A binder to this face of thioredoxin has to cover aromatic and aliphatic side chains while satisfying the polar groups of a strand and the acidic and basic residues nearby. Burying a greasy surface tends to pay only if its polar neighbours still find partners.

The thioredoxin target: MTENLTKETFLKKVFNFEEHKEWKFEGDKPALIDFYADWCGPCKALAPVLEELSNEYAGKINIYKIDTEAEQELAAAFDIRSIPSMLFCPVGEAPQMANGALPKTQLVQIIRDVLKVEK

The starting antibody Fv: VH: EVQLLESGGGLVQPGGSLRLSCAASGFNLYVDQMSWVRQAPGKGLEWVSSINSNEGNIYYADSVKGRFTISRDNSKNTLYLQMNSLRAEDTAVYYCARQGIQAPGPTGGEDVWGQGTTVTVSS VL: QAVLTQPASLSASPGASASLTCTLRSGIDVGDYRIYWYQQKPGSPPQYLLRYKSDSYKQQGSGVPSRFSGSKDASANAGILLISGLQSEDEADYYCMIDNIESWVFGGGTKLTVL

Predicted structure:
């Protein structure tokens, strides 16, 4: 199951940028974070793929979503200028960001290569 | 540590072709946005091309559009620039570059540039 | 008309401060852009220094001394690179850049001389 984040839950579960000047991932498991909006057609196409991946990787990664219309401060902090955009947060390493909707096979590859998780 | 290493430069006649390579280490280049930037002798920096994780988002400077093709090979973690119909004004050092993630703090790292590879287009 | 304009040269004394400007053309607002700064010494590739959108959204490259800082002058529509306590090794070419989604745009560069 994917989970929507607010700024408050983002600070607690991903990165408290109000307390840290350098990236410090808060999670115990790798995360994928989808920046989306309800009006965005490619975002709507991506959503069911992310739900499938959340089930397939249950207990291994967390898949979060951020509504850029509701969380404008988060969108500004990451300079989100196109949606969907996805932030990949490995444990203990720097994150990477992908722009645009990606097919499931490519997402599985990124989860393996960036998040270091196999199915 | 993030590193980029260009290769494939050389001397070529006008109208010729070259393929530049940029081998990446320390990150997965096919996820991030990658760019080629060039610098003619004694001149400033000129952006050439960019590619992001969605390969439908490929951009070229007007000066190279239709002649240059940016691509990458995920299995080799390598960025390419195929340069065709070369002209004297394409003579430059060519750099590949990775733009760091826009986030609070030093997230995703800083911008990283390679050492460059020299292309000379001369009769 | 160039999108970003930098003075071609600037001179300053050791120990002084240098303020390098990167002026956006009319019709675009410096407040909307993250300004990137790079240093280039002769025979070397450009080196990332820092980026600045606002005091809340800025980043300094690792190993870049704290005497380098970014800011903006809204009245001049310009990004600013400030180098305080100038040292001889700060003598270099300095480029600003903006990422305009579909392209990168560089300024023409400023040659800083430390005398």
């Amino acid at each position: 199951m994917t989970e929507n984040l607010t700024k408050e839950t983002f600070l607690k579960k991903v990165f408290n940028f109000e307390e840290h000047k350098e990236w410090k991932f808060e999670g115990d498991k790798p995360a994928l974070i989808d920046f989306y909006a309800d009006w965005c057609g490619p975002c709507k196409a991506l959503a069911p793929v992310l739900e499938e991946l959340s089930n397939e990787y249950a207990g291994k990664i967390n898949i979060y979503k951020i509504d850029t219309e509701a969380e404008q401060e988060l969108a500004a902090a990451f300079d989100i200028r196109s949606i969907p955009s996805m932030l990949f947060c490995p444990v203990g390493e720097a994150p990477q960001m992908a722009n645009g909707a990606l097919p499931k096979t490519q997402l599985v590859q990124i989860i393996r290569d960036v998040l270091k998780v196999e199915k | 540590e993030v590193q980029l290493l260009e290769s494939g430069g050389g001397l070529v006649q006008p109208g010729g072709s070259l393929r530049l390579s940029c081998a990446a280490s320390g990150f997965n280049l096919y996820v991030d946005q990658m760019s080629w930037v060039r610098q003619a002798p004694g001149k400033g920096l000129e952006w050439v091309s960019s590619i992001n994780s969605n390969e439908g988002n490929i951009y070229y400077a007007d000066s190279v559009k239709g002649r240059f093709t940016i691509s990458r090979d995920n299995s080799k973690n390598t960025l390419y620039l195929q340069m065709n119909s070369l002209r004297a004004e394409d003579t430059a050092v060519y750099y590949c570059a990775r733009q760091g993630i826009q986030a609070p703090g030093p997230t995703g790292g800083e911008d990283v540039w390679g050492q460059g590879t020299t292309v000379t287009v001369s009769s | 008309q160039a999108v970003l304009t930098q003075p071609a040269s600037l001179s300053a004394s050791p120990g002084a401060s240098a303020s390098l400007t990167c002026t956006l053309r009319s019709g675009i607002d410096v407040g909307d852009y993250r300004i990137y700064w790079y240093q280039q010494k002769p025979g070397s590739p450009p080196q990332y220094l820092l980026r600045y959108k606002s005091d809340s959204y800025k980043q300094q490259g690792s190993g870049v001394p704290s005497r380098f800082s970014g800011s903006k002058d809204a009245s001049a529509n310009a990004g600013i690179l400030l180098i305080s306590g100038l040292q001889s090794e700060d003598e270099a070419d300095y480029y600003c850049m903006i990422d305009n989604i579909e392209s990168w745009v560089f300024g023409g560069g400023t040659k800083l001389t430390v005398l």

Nothing here is measured: all structures and outcomes come from computational prediction. Numbering is sequential along each chain. Binder residues are marked VH or VL, and unmarked residues belong to the target. Each round alters the template, the best design so far.

The first round makes VH Y30D/D32E in CDR-H1. VH Y30 lies against Q109, I110 and D113 on a target helix and hydrogen-bonds to D113, while VH D32 hydrogen-bonds to Q96. Predicted affinity decreases sharply. The glutamate keeps the Q96 bond, but the aspartate only grazes Q106 and I110. Losing the ring's packing and bringing acid near D113 are the likely costs.

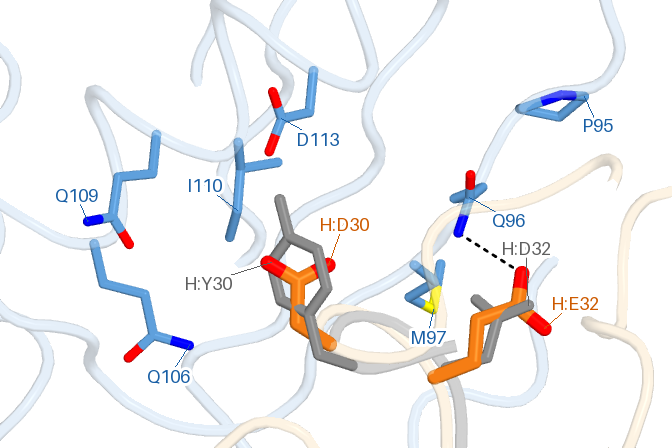
VH Y30D/D32E beside Q96, Q109, I110 and D113, with old side chains gray, new ones orange and target residues blue. These views use one predicted model apiece and draw its polar contacts as dashes; the text goes by what most predictions agree on, which may be fewer bonds.

Next comes VH Y30R/G108L, replacing the same tyrosine and a CDR-H3 glycine that skims A94 and P95. Predicted binding is about the same, and the template stays. The arginine lies along Q109 and I110 and hydrogen-bonds to Q109, while the leucine reaches W23 and P95. Losses elsewhere, including VH T107's contact with W23, may cancel any gain.

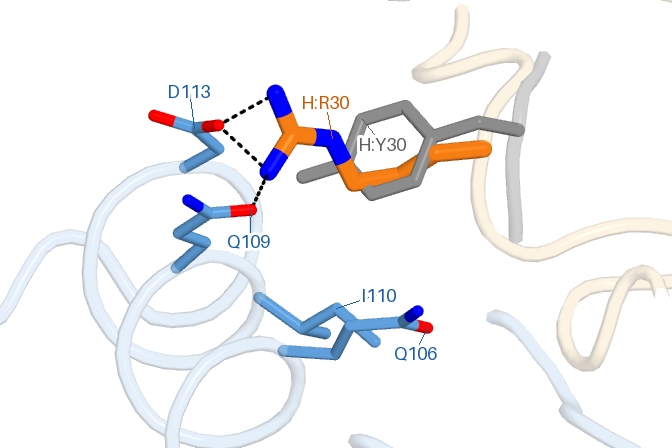
VH Y30R with Q106, Q109, I110 and D113.

In VH F27L/S53G, the phenylalanine hardly reaches Q96, whereas the CDR-H2 serine touches A98 and hydrogen-bonds to the N99 backbone and, through its own backbone, to Q106. The pair comes out behind in the prediction. The leucine finds no steady partner, the glycine only brushes N99 and L102, and VH N28 and VH Y30 lose hydrogen bonds. Either edit could be loosening these loops.

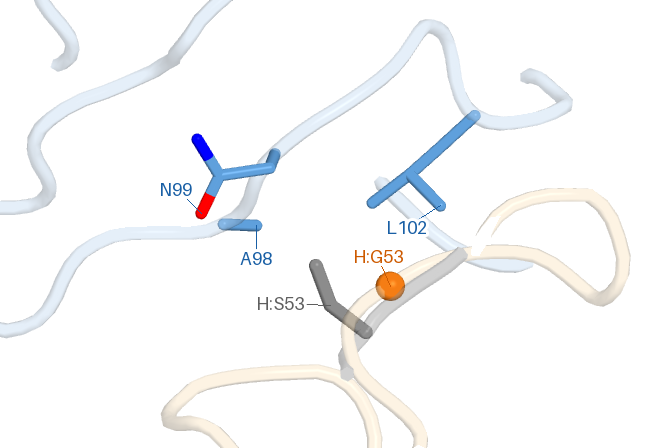
VH S53G with A98, N99 and L102.

VH N28S/V31Y follows. The asparagine touches D113 and V114 and bonds to Q96 through its backbone, and the valine sits among Q96, A98 and I110, between strand and helix. The predicted effect is strongly negative. No reliable binding pose emerges, so there are no new contacts to read, though a tyrosine may be too large for the valine's space.

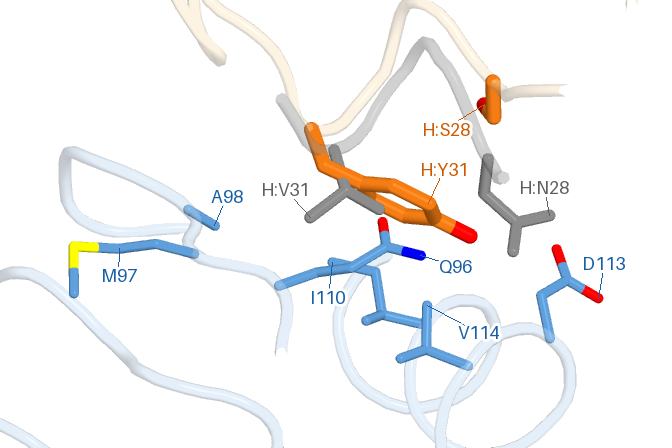
VH N28S/V31Y with Q96, A98, I110, D113 and V114.

The next round pairs VH P104R with VL D99Q. The CDR-H3 proline rests on F17, A77 and F78, and the CDR-L3 aspartate forms a salt bridge with R81. Predicted binding is weaker. The arginine keeps F17 and bridges to E73 but leaves A77 and F78, and the glutamine holds R81 only by a backbone hydrogen bond. The new ion pair apparently fails to repay the lost packing and salt bridge.

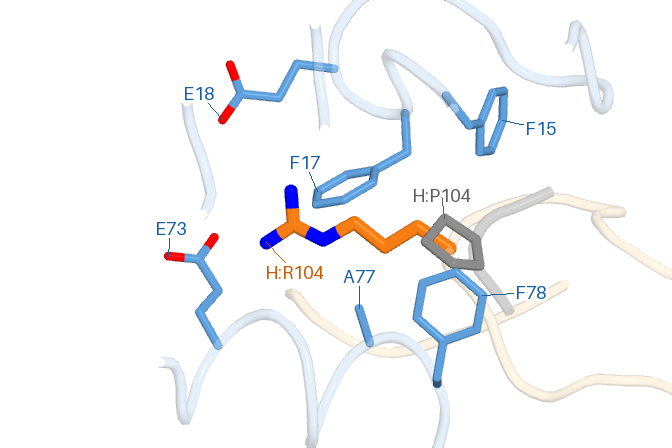
VH P104R with F17, E73, A77 and F78.

VH V31Y/Q102F changes the valine between A98 and I110 along with a CDR-H3 glutamine that touches D79. The design falls far behind in the prediction, and again cannot be placed with confidence. The tyrosine is common to both such cases, which suggests crowding without isolating it.

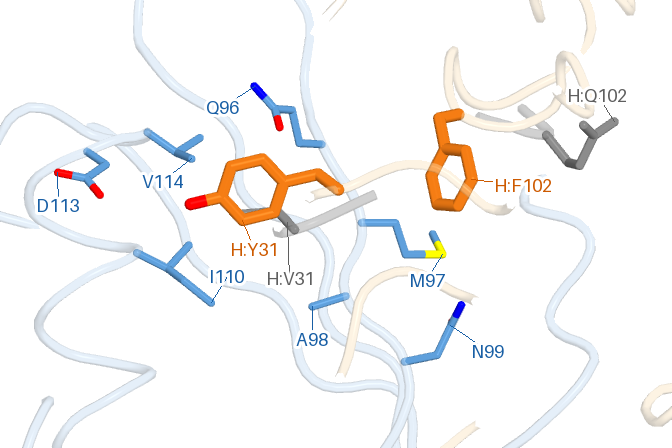
VH V31Y/Q102F with Q96, M97, A98 and I110.

Still on the starting template, VH N28A/P106L replaces the asparagine beside D113 and V114 and a CDR-H3 proline that touches K21 and E22. Predicted affinity increases, and both edits are carried forward. The alanine keeps the backbone bond to Q96, which needs no particular side chain. The leucine settles on W23 and P95, and the backbone of VH G105 now bonds to that of W23. Trading charged neighbours for a hydrophobic patch plausibly helps, though either edit may contribute.

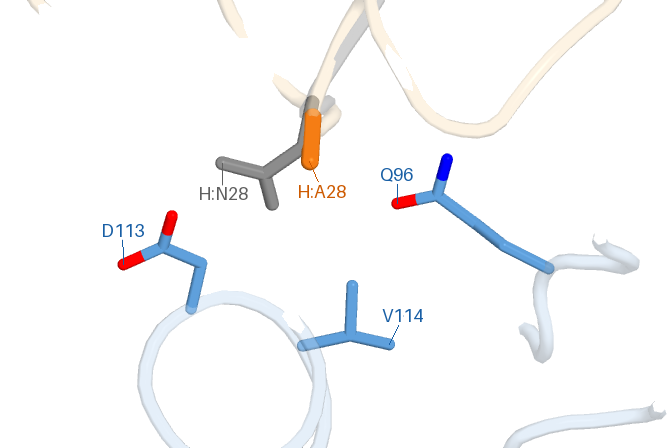
VH N28A with Q96, D113 and V114.

VH V31F arrives with VL I101E, altering the valine that meets Q96, A98 and I110 and a CDR-L3 isoleucine that leans on R81. Predicted binding is much weaker, with no trustworthy pose. A glutamate might seem to suit R81, but any benefit is hidden, perhaps by another oversized ring at VH 31.

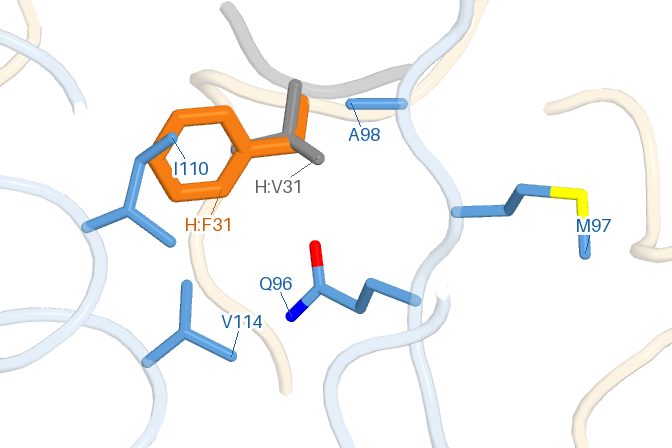
VH V31F with Q96, A98, I110 and V114.

VH V31Q/P104V takes that same valine and the proline, which in this template contacts F15, F17, A77 and F78. A large decrease in predicted affinity follows, and the binding pose is uncertain. Glutamine is longer and more polar than valine, and removing the proline may relax the loop's shape, so either could be responsible.

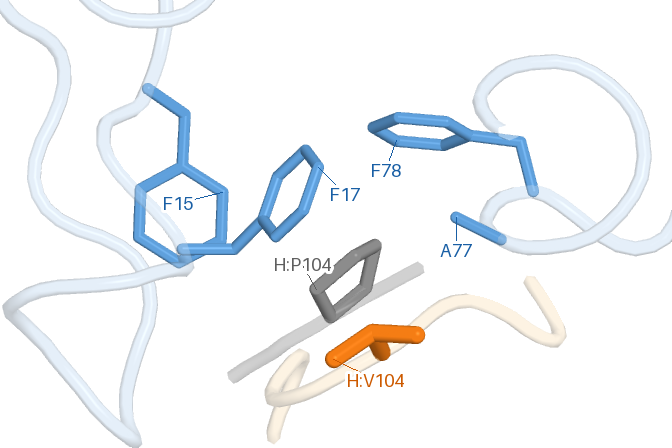
VH P104V with F15, F17, A77 and F78.

In VH S53G/L106I, the outgoing serine engages A98, N99 and Q106, and the leucine covers W23 and P95. The predicted effect is negative. Isoleucine keeps the leucine's partners, but glycine makes no lasting contact, and VH P104 slips off F15 and F78. Both designs with this glycine trail their templates, hinting that VH 53 needs a side chain.

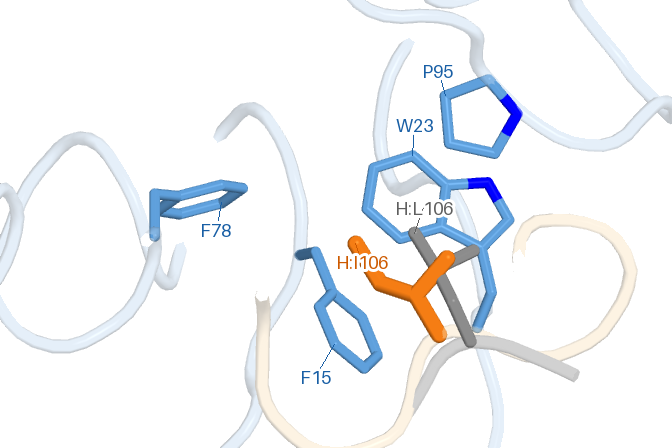
VH L106I with F15, W23, F78 and P95.

Another round combines VH A28S, where the alanine's backbone bonds to Q96, with VL I101R, where the isoleucine touches R81. It comes out behind in the prediction. The serine keeps the bond, and the arginine lies against R81 and hydrogen-bonds to its backbone. These contacts do not explain the decline, although repulsion between the arginines is possible.

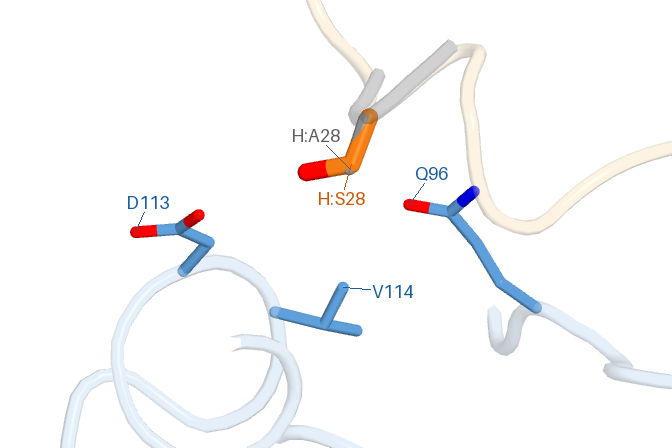
VH A28S with Q96, D113 and V114.

VH V31T and VL Y57R replace the valine among Q96, A98 and I110 and a CDR-L2 tyrosine lying over A76 and A77. Predicted affinity decreases steeply. The threonine bonds to Q96 and keeps I110 but loses A98, the arginine scarcely meets A76 and D79, and VL I101 leaves R81. Threonine is about the size of valine, so added polarity at either nonpolar patch is a likelier cause than bulk.

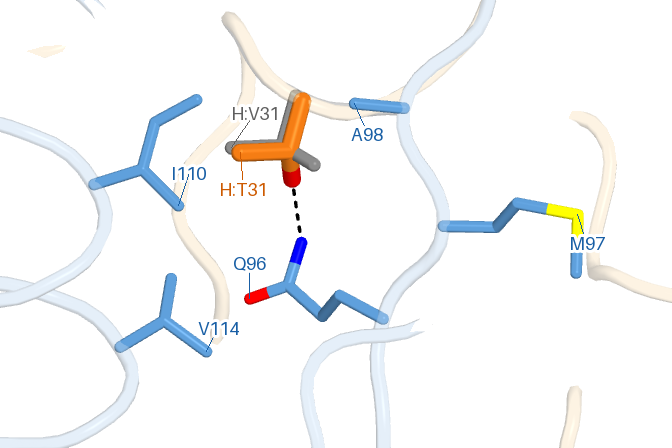
VH V31T with Q96, A98 and I110.

VH A103L is tried with VL R34N. The CDR-H3 alanine touches F78, while the CDR-L1 arginine forms a salt bridge with D79 but also sits near the positive R81. Predicted binding is stronger, and this becomes the template. The leucine spans W23, F78 and P95, taking over W23 and P95 from VH L106. The asparagine hydrogen-bonds to D79, and VH Q102 gains bonds to the backbone of A76 and A77. Fuller hydrophobic packing and reduced charge repulsion may both contribute.

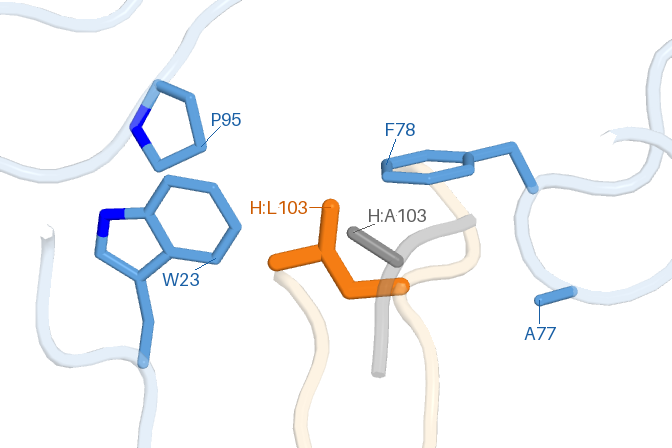
VH A103L with W23, A77, F78 and P95.

VH S53A and VL Y57L revisit the serine beside A98, N99 and Q106 and the tyrosine over A76 and A77. The pair comes out ahead in the prediction and is kept. The alanine gives up the N99 bond but retains A98 and the backbone bond to Q106, and adds L102. The leucine rests on A77 and D79, while VH Q102 loses its recent bonds. Compact nonpolar packing may outweigh the lost hydrogen bonds, though the share of each edit is unknown.

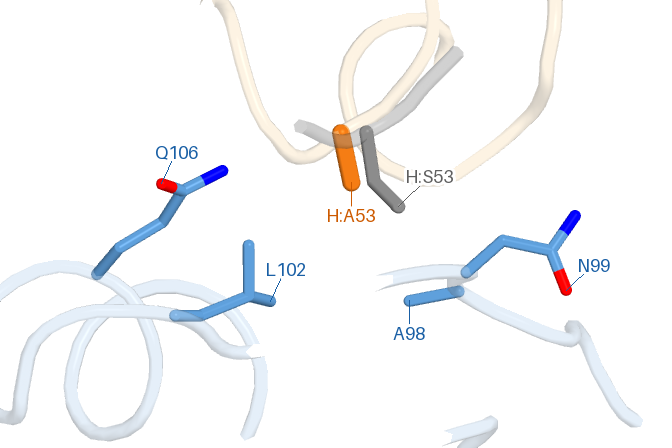
VH S53A with A98, N99, L102 and Q106.

The best design overall carries VH N28A/S53A/A103L/P106L and VL R34N/Y57L, and its predicted binding is far stronger than that of the starting Fv.

Its sequence: VH: EVQLLESGGGLVQPGGSLRLSCAASGFALYVDQMSWVRQAPGKGLEWVSSINANEGNIYYADSVKGRFTISRDNSKNTLYLQMNSLRAEDTAVYYCARQGIQLPGLTGGEDVWGQGTTVTVSS VL: QAVLTQPASLSASPGASASLTCTLRSGIDVGDYNIYWYQQKPGSPPQYLLRYKSDSLKQQGSGVPSRFSGSKDASANAGILLISGLQSEDEADYYCMIDNIESWVFGGGTKLTVL

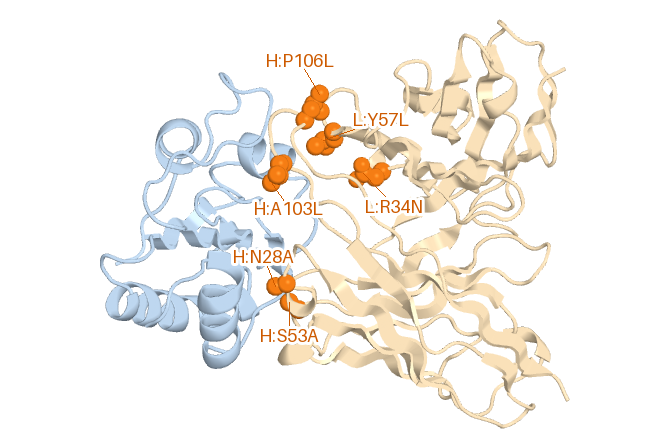
The final complex, with the target pale blue, the binder pale orange and side chains that differ from the start as orange spheres.

The predictions favor a binder whose CDR-H3 is hydrophobic where it meets the target's aromatic patch: leucine at VH 103 against W23, F78 and P95, proline at VH 104 against F17 and F78, and isoleucine at VH 101 along P95 to M97. Across the strand and helix they favor valine at VH 31, a long or aromatic side chain at VH 30, and alanine at VH 53, with Q96 held by VH D32 and the backbone of VH A28. At the charged loop, VL N34 and VL K53 serve D79 with VL L57 packed alongside, while acidic VL D99 and nonpolar VL I101 serve R81.

Since all edits come in pairs, preferences at single positions remain inferences. The most consistent is to avoid larger or more polar residues at VH 31. The predictions also lean against glycine at VH 53, aspartate at VH 30, replacing VH P104, giving up the salt bridge to R81, and arginine at VL 57 or VL 101.